The target is AF_0307, an uncharacterized protein from Archaeoglobus fulgidus. Its binding site is mostly helical, with exposed hydrophobic side chains among glutamates and lysines.

Target sequence: GSAVDYILEKNFGDRFVKKEFKLWPYYENIKEVIKWIENESDAVAFSSHTARLFDSTLLERRGIKIIPIIFVRHPIIRIHSAYHYERKQVDIFRPGPVIARNTDFKGYVEIRLAIPRQEFNVSNFHVFRLADMLHGEKNMKPLEKALIALKRLPFIGLVEEFEKSMTKLEETVREYFPEFKASVIRTNVQFSPDMPLEERLKIIKNEVGKDFYKKLMEINEEDMVLWEKVVDMYKEGF

Starting nanobody sequence: EVQLLESGGGEVQPGGSLRLSCAASGFTFSNYAISWYRQAPGKQREWVSTISSGGSTLYAESVKGRFTISRDNAKNTLYLQMSSLRAEDTAVYYCAKLSYRYGSSTWYDYWGQGTLVTVKP

Predicted starting complex, target first:
């Protein structure tokens, strides 16, 4: 997200680069991402909303260590936050903002589910993105791939535990960049008192109605499993 | 039992108009988004338009400004008004209901049998 981009820019300046890619098909995406990483020989930090995850051993054999910086969030909260963020964008080309500006939240979900290759934005988003690490494993189910990817990642963040996540990111990155600082400079702009997660979920449930909320949970069931596993990891102080 | 029955297809000259209908039964029509898709011979099925349960509409760029989706909840019927038709609009048109089924990555379990629209070259 933008907070992570800010941290990377503050630490790495001109050695931080951003680029976007065509998401489909998968193998063309990762080919372009790998070319980007190799061609930006002066850069050490890379940010993209559209770079898909791949098995990092493809670059490690060439002496390039990859530290993916990936966050998970409660799936219902993530979707609702994405809707409200995208409604405020003036972009007329990206599907998310266009859909969000023309619908209420329930309609946003319904329409994204209807458009091919848009459904992952509102259904098991984190599982979809993590499963890309094992994209070539055709006989493995997406949740299985995502859980294996979770075990292999050197870092996983939890939005609900952002300060703890920043501490862990510092620990991970300082092995390679000892002066790296991931502490978010507290800005007063975002830190009005946050309501508890369960209260936020009640508000969303009331907004869309019980029947739709139940279905929204059902189409995000795998993300719930993944999220709960990361929550447990953060409770244990890993 | 959910049923979706498309009708209104036919042959038309370029620049012409057709109105497609989708009669729905077996579910509370007003509670669901309903969509139109189309499939040209040898091509993958593509999304055309969706009307949400709340009445919001969105269109594929290729049909925006030429096609209008609407619903009549009292008649359990979805419509697609097509105008300024082009050769590339030739396809079998399907209506589909959003699925809420557990454990499926498929969000549309229920499809009509389709209605053929042919725009003469």
């Amino acid at each position: 997200g933008s907070a992570v981009d800010y941290i990377l820019e503050k630490n790495f300046g001109d050695r931080f680069v951003k680029k976007e890619f065509k998401l489909w098909p998968y193998y063309e995406n990762i080919k372009e991402v790998i070319k980007w990483i190799e061609n930006e020989s002066d850069a050490v930090a890379f940010s993209s909303h559209t770079a898909r995850l791949f098995d990092s051993t493809l670059l490690e054999r060439r002496g390039i260590k990859i530290i993916p910086i990936i966050f998970v969030r409660h799936p219902i909260i993530r979707i609702h936050s994405a809707y409200h963020y995208e409604r405020k964008q003036v972009d007329i080309f990206r599907p998310g903002p266009v859909i969000a500006r023309n619908t209420d939240f329930k309609g946003y979900v319904e329409i994204r589910l209807a458009i091919p290759r848009q459904e992952f934005n509102v259904s098991n988003f984190h599982v979809f993105r993590l499963a890309d690490m094992l994209h070539g494993e055709k006989n493995m189910k997406p949740l299985e791939k995502a859980l294996i990817a979770l075990k292999r990642l050197p870092f996983i963040g939890l939005v609900e535990e952002f300060e703890k996540s920043m501490t862990k990111l510092e620990e991970t990155v300082r092995e390679y960049f000892p002066e790296f600082k991931a502490s978010v400079i507290r800005t007063n702009v975002q830190f009005s008192p946050d309501m508890p997660l369960e209260e936020r979920l009640k508000i969303i449930k009331n907004e869309v109605g019980k029947d739709f909320y139940k279905k929204l949970m059902e189409i995000n069931e795998e993300d719930m499993v993944l999220w709960e596993k990361v929550v447990d990891m953060y409770k244990e102080g890993f | 039992e959910v049923q979706l029955l498309e009708s209104g297809g036919g042959e038309v000259q370029p620049g012409g108009s057709l109105r497609l209908s989708c009669a729905a039964s077996g579910f509370t029509f007003s509670n669901y988004a309903i969509s139109w898709y189309r499939q040209a011979p040898g091509k993958q099925r593509e999304w055309v338009s969706t009307i949400s349960s709340g009445g919001s509409t969105l269109y594929a760029e290729s049909v925006k400004g030429r096609f209008t989706i609407s619903r009549d909840n009292a008649k359990n019927t979805l419509y697609l008004q097509m105008s300024s038709l082009r050769a590339e609009d030739t396809a079998v048109y399907y209506c589909a209901k959003l699925s809420y089924r557990y454990g499926s990555s498929t969000w549309y379990d229920y499809w009509g049998q389709g209605t053929l629209v042919t725009v003469k070259p």

All structures and outcomes here come from comparing computed predictions, and none is measured. Numbering is sequential along each chain and follows no antibody scheme.

At the start, the binder's CDR2 lies against target Ile99, Glu110, Ile111 and Ala114, while framework Trp47 covers target Ile115 and Pro116. CDR3 reaches target Leu113, Phe212 and Lys215. Each trial mutates the parent, meaning the best design so far.

Trial 1 looks at L58N/S99E, and the prediction is a large loss of binding. In the parent, Leu58 of CDR2 rests on target Ile99 and Ile111, while Ser99 of CDR3 has no stable partner. The mutant cannot be placed on the target with confidence, so its contacts cannot tell us which mutation is responsible. Both are dropped.

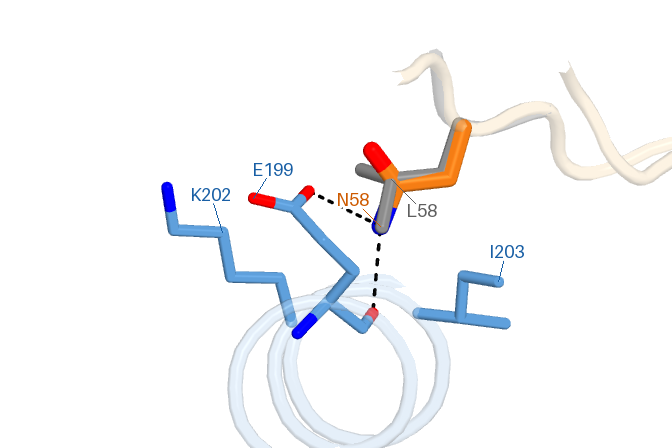
L58N near target Glu199, Lys202 and Ile203, with the old binder laid onto the new pose, the old side chain gray, the new one orange and target residues blue. Throughout, dashed lines are the polar contacts of just the one model drawn; only those that persist from model to model count as bonds in the text.

In trial 2, L58F is predicted to improve binding. Phenylalanine keeps leucine's contacts with target Ile99 and Ile111 and extends to Asn102 and Thr103, although binder Ser56 loses its packing against Thr103. The broader ring may help by covering more of this partly hydrophobic surface. This design becomes the parent.

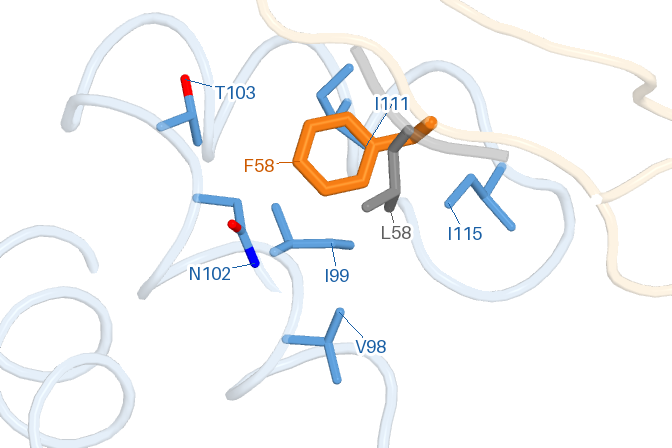
L58F among target Val98, Ile99, Asn102, Thr103, Ile111 and Ile115.

Here in trial 3, N31Q/A33E lowers predicted binding. Both positions are in CDR1. Gln31 preserves a backbone hydrogen bond to target Lys106. Glu33 gains a salt bridge to target Lys215, but puts a negative charge beside target Glu110, where alanine offers neutral packing. The binder shifts, and its Leu98 leaves target Leu113. Repulsion plausibly outweighs the salt bridge, though neither mutation is tested alone. The parent stays.

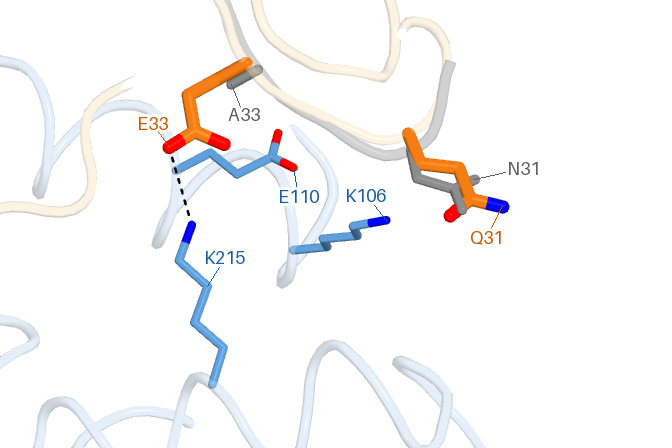
N31Q/A33E with target Lys106, Glu110 and Lys215.

Trial 4 examines F58N/K97R, and the prediction is slightly enhanced binding. Of the ring's contacts, Asn58 retains only target Ile111, while binder Ser56 settles back against target Thr103. Position 97 in CDR3 has no lasting contact as lysine or arginine. Broad coverage at position 58 therefore seems dispensable, and both mutations are carried forward.

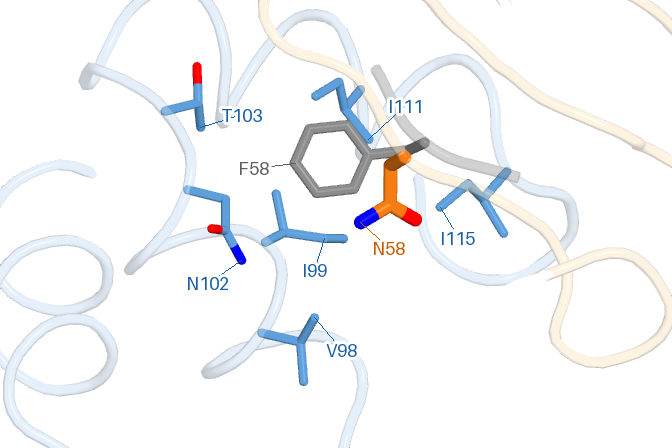
F58N among target Val98, Ile99, Asn102, Thr103, Ile111 and Ile115.

In trial 5, R97A/S99T/S105K is expected to make little difference to binding. None of these CDR3 positions steadily engages the target in the parent. Now Lys105 forms a salt bridge with target Glu221, and Thr99 grazes target Lys215. The binder also moves, taking its Tyr100 off target Leu113, so gains and losses may cancel. The parent is kept.

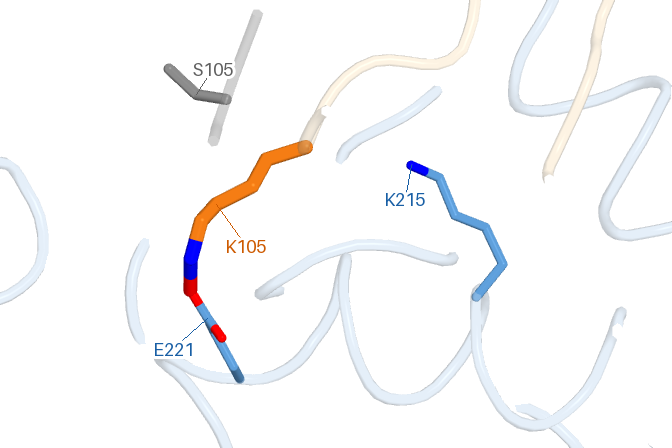
S105K with target Lys215 and Glu221, the old binder laid onto the new pose.

Here in trial 6, R97K/R101T sharply lowers predicted binding. Neither CDR3 position holds on to the target before or after, and the only new contact is between binder Ser52 and target Ile111. Replacing Arg101 removes a positive charge, but the contacts do not explain the loss. The pair is discarded.

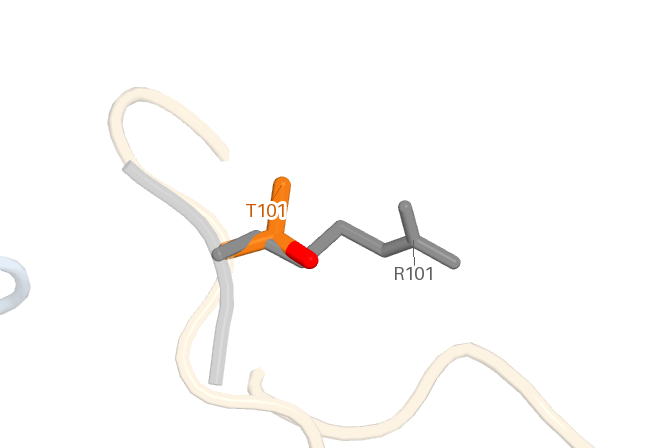
R101T, with no target residue close enough to be drawn.

Trial 7 tests N31D/R97K, and the predicted result is slightly stronger binding. Asn31 in CDR1 only brushes target Glu110, and Asp31 brushes Lys106 as well. Position 97 remains without a steady partner. A weak attraction between the aspartate and the target lysine is conceivable, but the evidence is thin. This becomes the parent, with the original Lys97 restored.

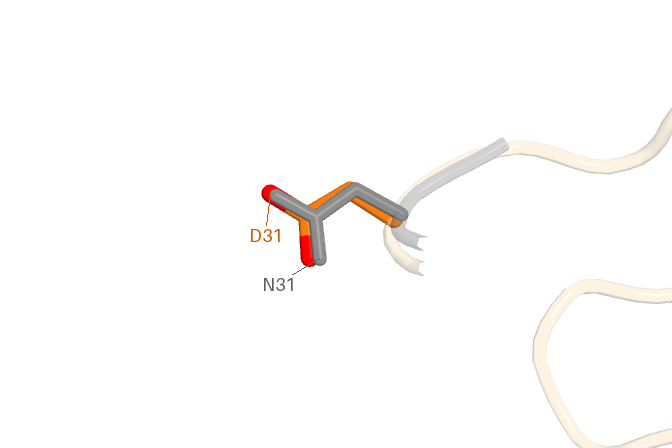
N31D, with no target residue close enough to be drawn.

In trial 8, D31N/T50A/N58Y is predicted to leave binding about the same. Asn58 touches only target Ile111, whereas Tyr58 spreads over Pro95, Val98, Ile99, Ile111 and Ile115. Nearby in CDR2, Ala50 scarcely reaches target Ile111 and Ala114, which threonine packs against. Position 31 stays peripheral. The larger ring may offset the looser fit at position 50. Nothing is carried forward.

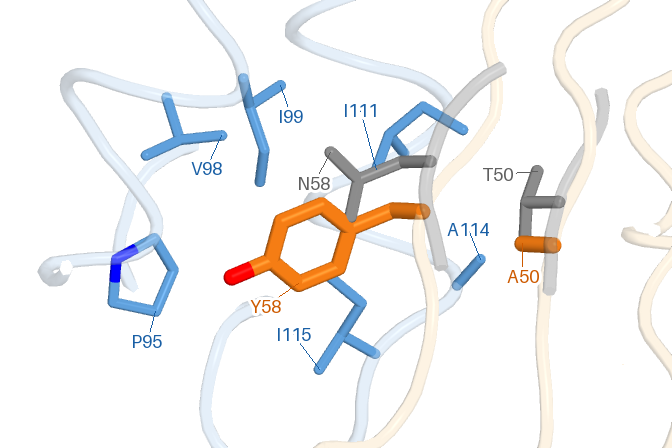
T50A/N58Y with target Pro95, Val98, Ile99, Ile111, Ala114 and Ile115.

Here in trial 9, Y32G/S56H weakens predicted binding. Ser56 in CDR2 hydrogen-bonds to target Thr103 and the backbone of Asn102. Histidine touches both residues but makes neither bond. In CDR1, Gly32 trades tyrosine's faint contact with target Lys215 for one with Glu110, and the binder shifts. Lost hydrogen bonds or a more flexible CDR1 could each be responsible. The parent stands.

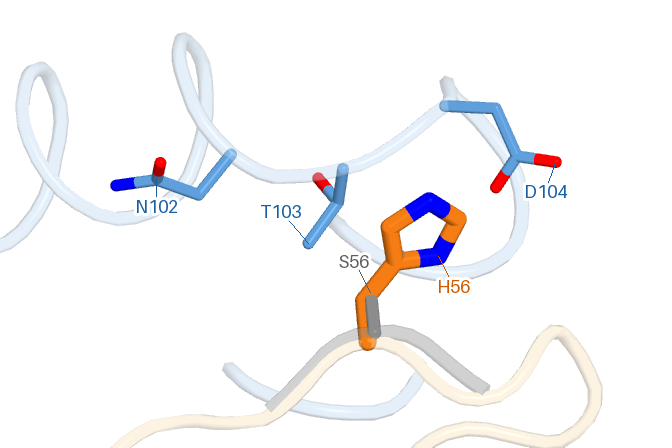
S56H beside target Asn102, Thr103 and Asp104.

Trial 10 looks at D31N/L98I, and the prediction is essentially unchanged binding. Leu98 in CDR3 lies against target Leu113 and Ala114, while isoleucine keeps only Ala114. Position 31 retains its marginal contacts. Elsewhere, binder Trp47 and Thr50 lose some packing, perhaps balanced by a new hydrogen bond from binder Trp107 to target Glu119. Neither mutation is adopted.

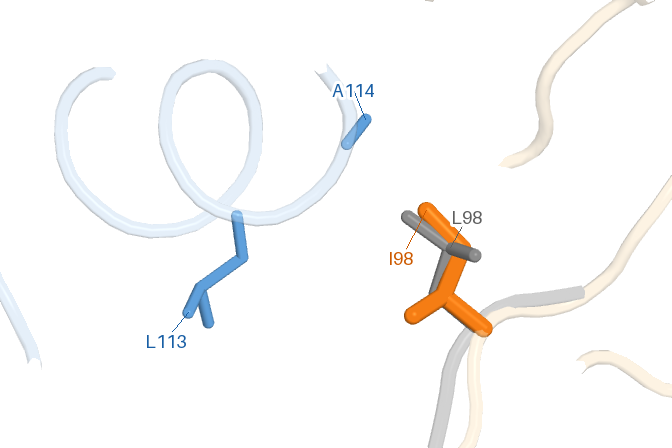
L98I beside target Leu113 and Ala114.

In trial 11, D31N/T50V is expected to improve binding. Valine replaces threonine's hydroxyl with a methyl group and meets the same target residues, Ile111 and Ala114, while Asn31 stays at the fringe. Binder Ser52 gains target Ile111, and binder Asn58 gains target Ile115. The hydrogen bond to the target's Ala114 backbone passes from binder Tyr37 to Tyr108. A nonpolar side chain may suit this patch, but the paired change cannot establish that. This is the new parent.

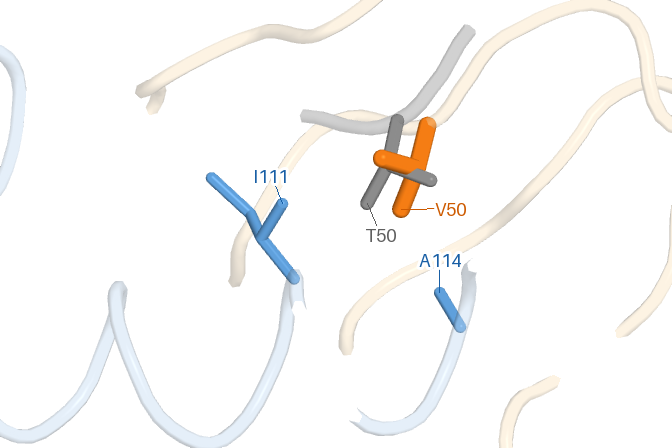
T50V beside target Ile111 and Ala114.

Here in trial 12, V50T/K97A lowers predicted binding. Thr50 keeps target Ala114 but loses Ile111. Binder Ser56 also gives up its hydrogen bond to target Thr103, and binder Asn58 leaves target Ile115. Neither lysine nor alanine at binder position 97 makes a stable contact, so any effect there is presumably indirect. The parent is retained.

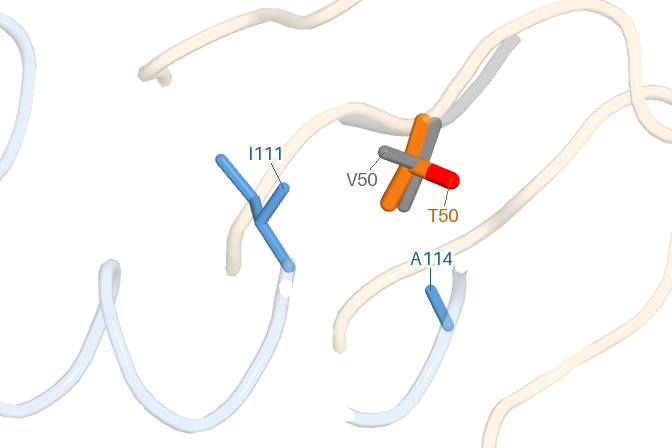
V50T beside target Ile111 and Ala114.

Trial 13 examines V50T/L98V, and the prediction is reduced binding. Thr50 still meets target Ile111 and Ala114. Leu98 spans target Glu110, Leu113 and Ala114, but the shorter valine reaches only Leu113, and binder Tyr100 loses its hydrogen bond to target Glu110. Valine may be too short to seat this part of CDR3. Both mutations are dropped.

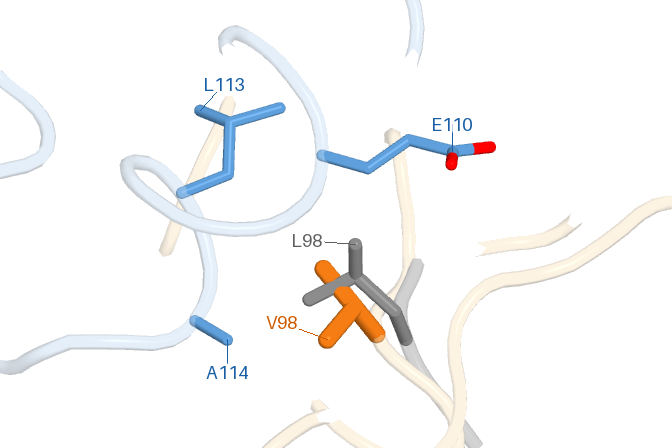
L98V with target Glu110, Leu113 and Ala114.

In trial 14, V50T/N58W is predicted to impair binding severely. Trp58 adds target Pro95, Val98 and Ile99 to asparagine's contacts with Ile111 and Ile115. Meanwhile, binder Thr50 loses target Ile111, and binder Ser56 loses its hydrogen bond to target Thr103. The bulky indole may disturb the seating of CDR2, although tyrosine touches the same residues without a net penalty when accompanied by Ala50. The parent stays.

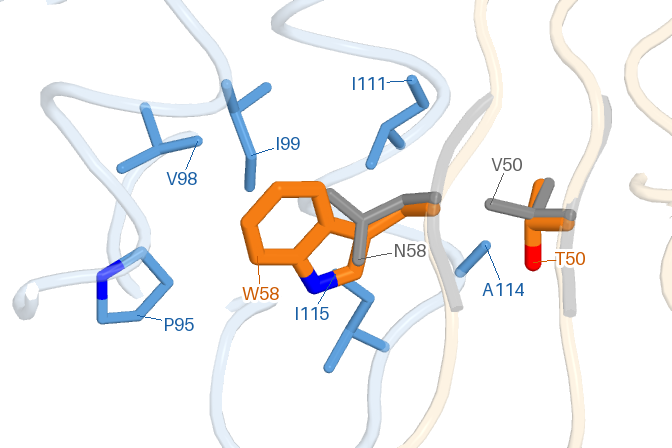
V50T/N58W with target Pro95, Val98, Ile99, Ile111, Ala114 and Ile115.

Here in trial 15, V50T/R101T/S105R keeps predicted binding steady. Thr50 holds valine's contacts with target Ile111 and Ala114, and neither CDR3 position has a steady partner before or after. R101T, part of the large loss in trial 6, is thus tolerated in this combination. Arg105 might compensate by restoring the loop's charge, but no contact demonstrates this. The parent is unchanged.

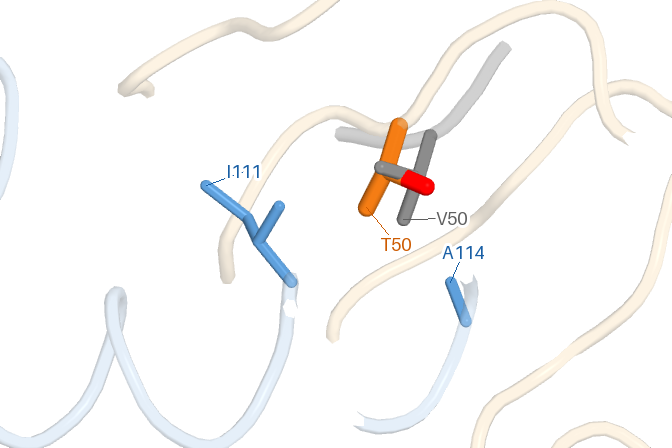
V50T with target Ile111 and Ala114.

Trial 16 tests V50T alone, and the prediction is about the same binding. Both side chains rest on target Ile111 and Ala114. Binder Ser52 and Asn58 lose some packing, while binder Tyr37 regains its hydrogen bond to the target's Ala114 backbone. The parent keeps valine. This neutral result points to K97A, L98V and N58W as the likely causes of the losses in trials 12 to 14, and it cautions against crediting valine alone in trial 11.

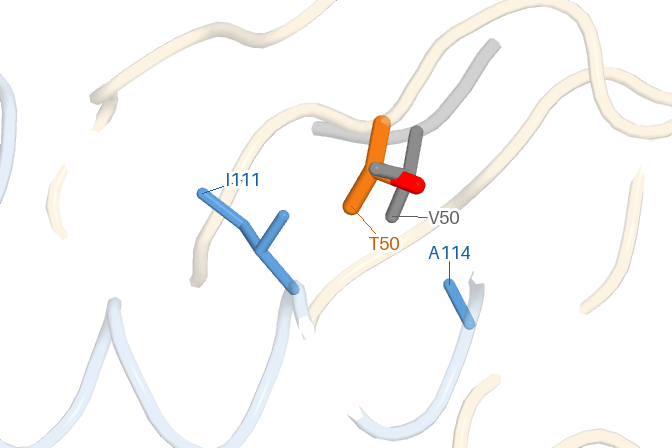
V50T next to target Ile111 and Ala114.

The best design is the one from trial 11, which carries T50V/L58N relative to the start and is predicted to bind far better.

Final sequence: EVQLLESGGGEVQPGGSLRLSCAASGFTFSNYAISWYRQAPGKQREWVSVISSGGSTNYAESVKGRFTISRDNAKNTLYLQMSSLRAEDTAVYYCAKLSYRYGSSTWYDYWGQGTLVTVKP

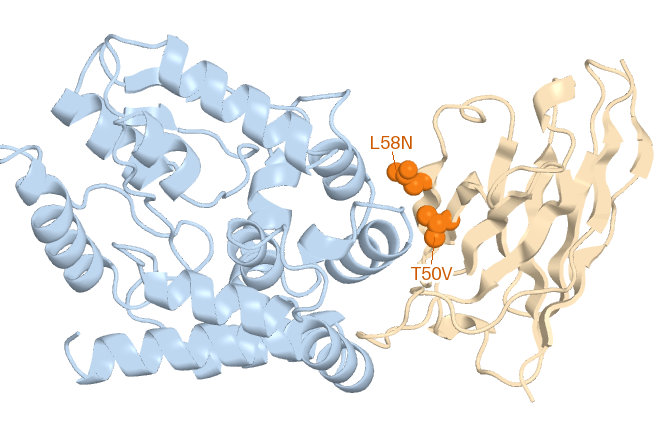
The final complex, with the target pale blue, the binder pale orange and the side chains changed by T50V/L58N as orange spheres.

The trial 16 design differs from the start only by L58N and roughly matches the best, so that mutation appears to supply most of the predicted gain, though its contacts do not show why. The same comparison implicates S99E in the loss in trial 1.

Against this target, the predictions favor a compact CDR2. Position 50 suits valine or threonine against target Ile111 and Ala114. Serines at 53 and 56 supply hydrogen bonds to target Glu110, Asn102 and Thr103. At position 58, asparagine and phenylalanine both fare better than leucine. In CDR3, position 98 favors leucine, with isoleucine apparently tolerated. The binder's Trp47, Tyr100, Tyr102, Trp107 and Tyr108 carry much of the remaining modelled interface, although no trial tests replacements for them.

The predictions disfavor tryptophan at binder position 58, valine at 98 and glutamate at 99. Less certainly, they argue against an acid at 33 beside target Glu110, and against histidine at 56 combined with glycine at 32. Removing the positive charge at binder position 97 or 101 also calls for care, since it appears tolerated only in designs that add one at 105.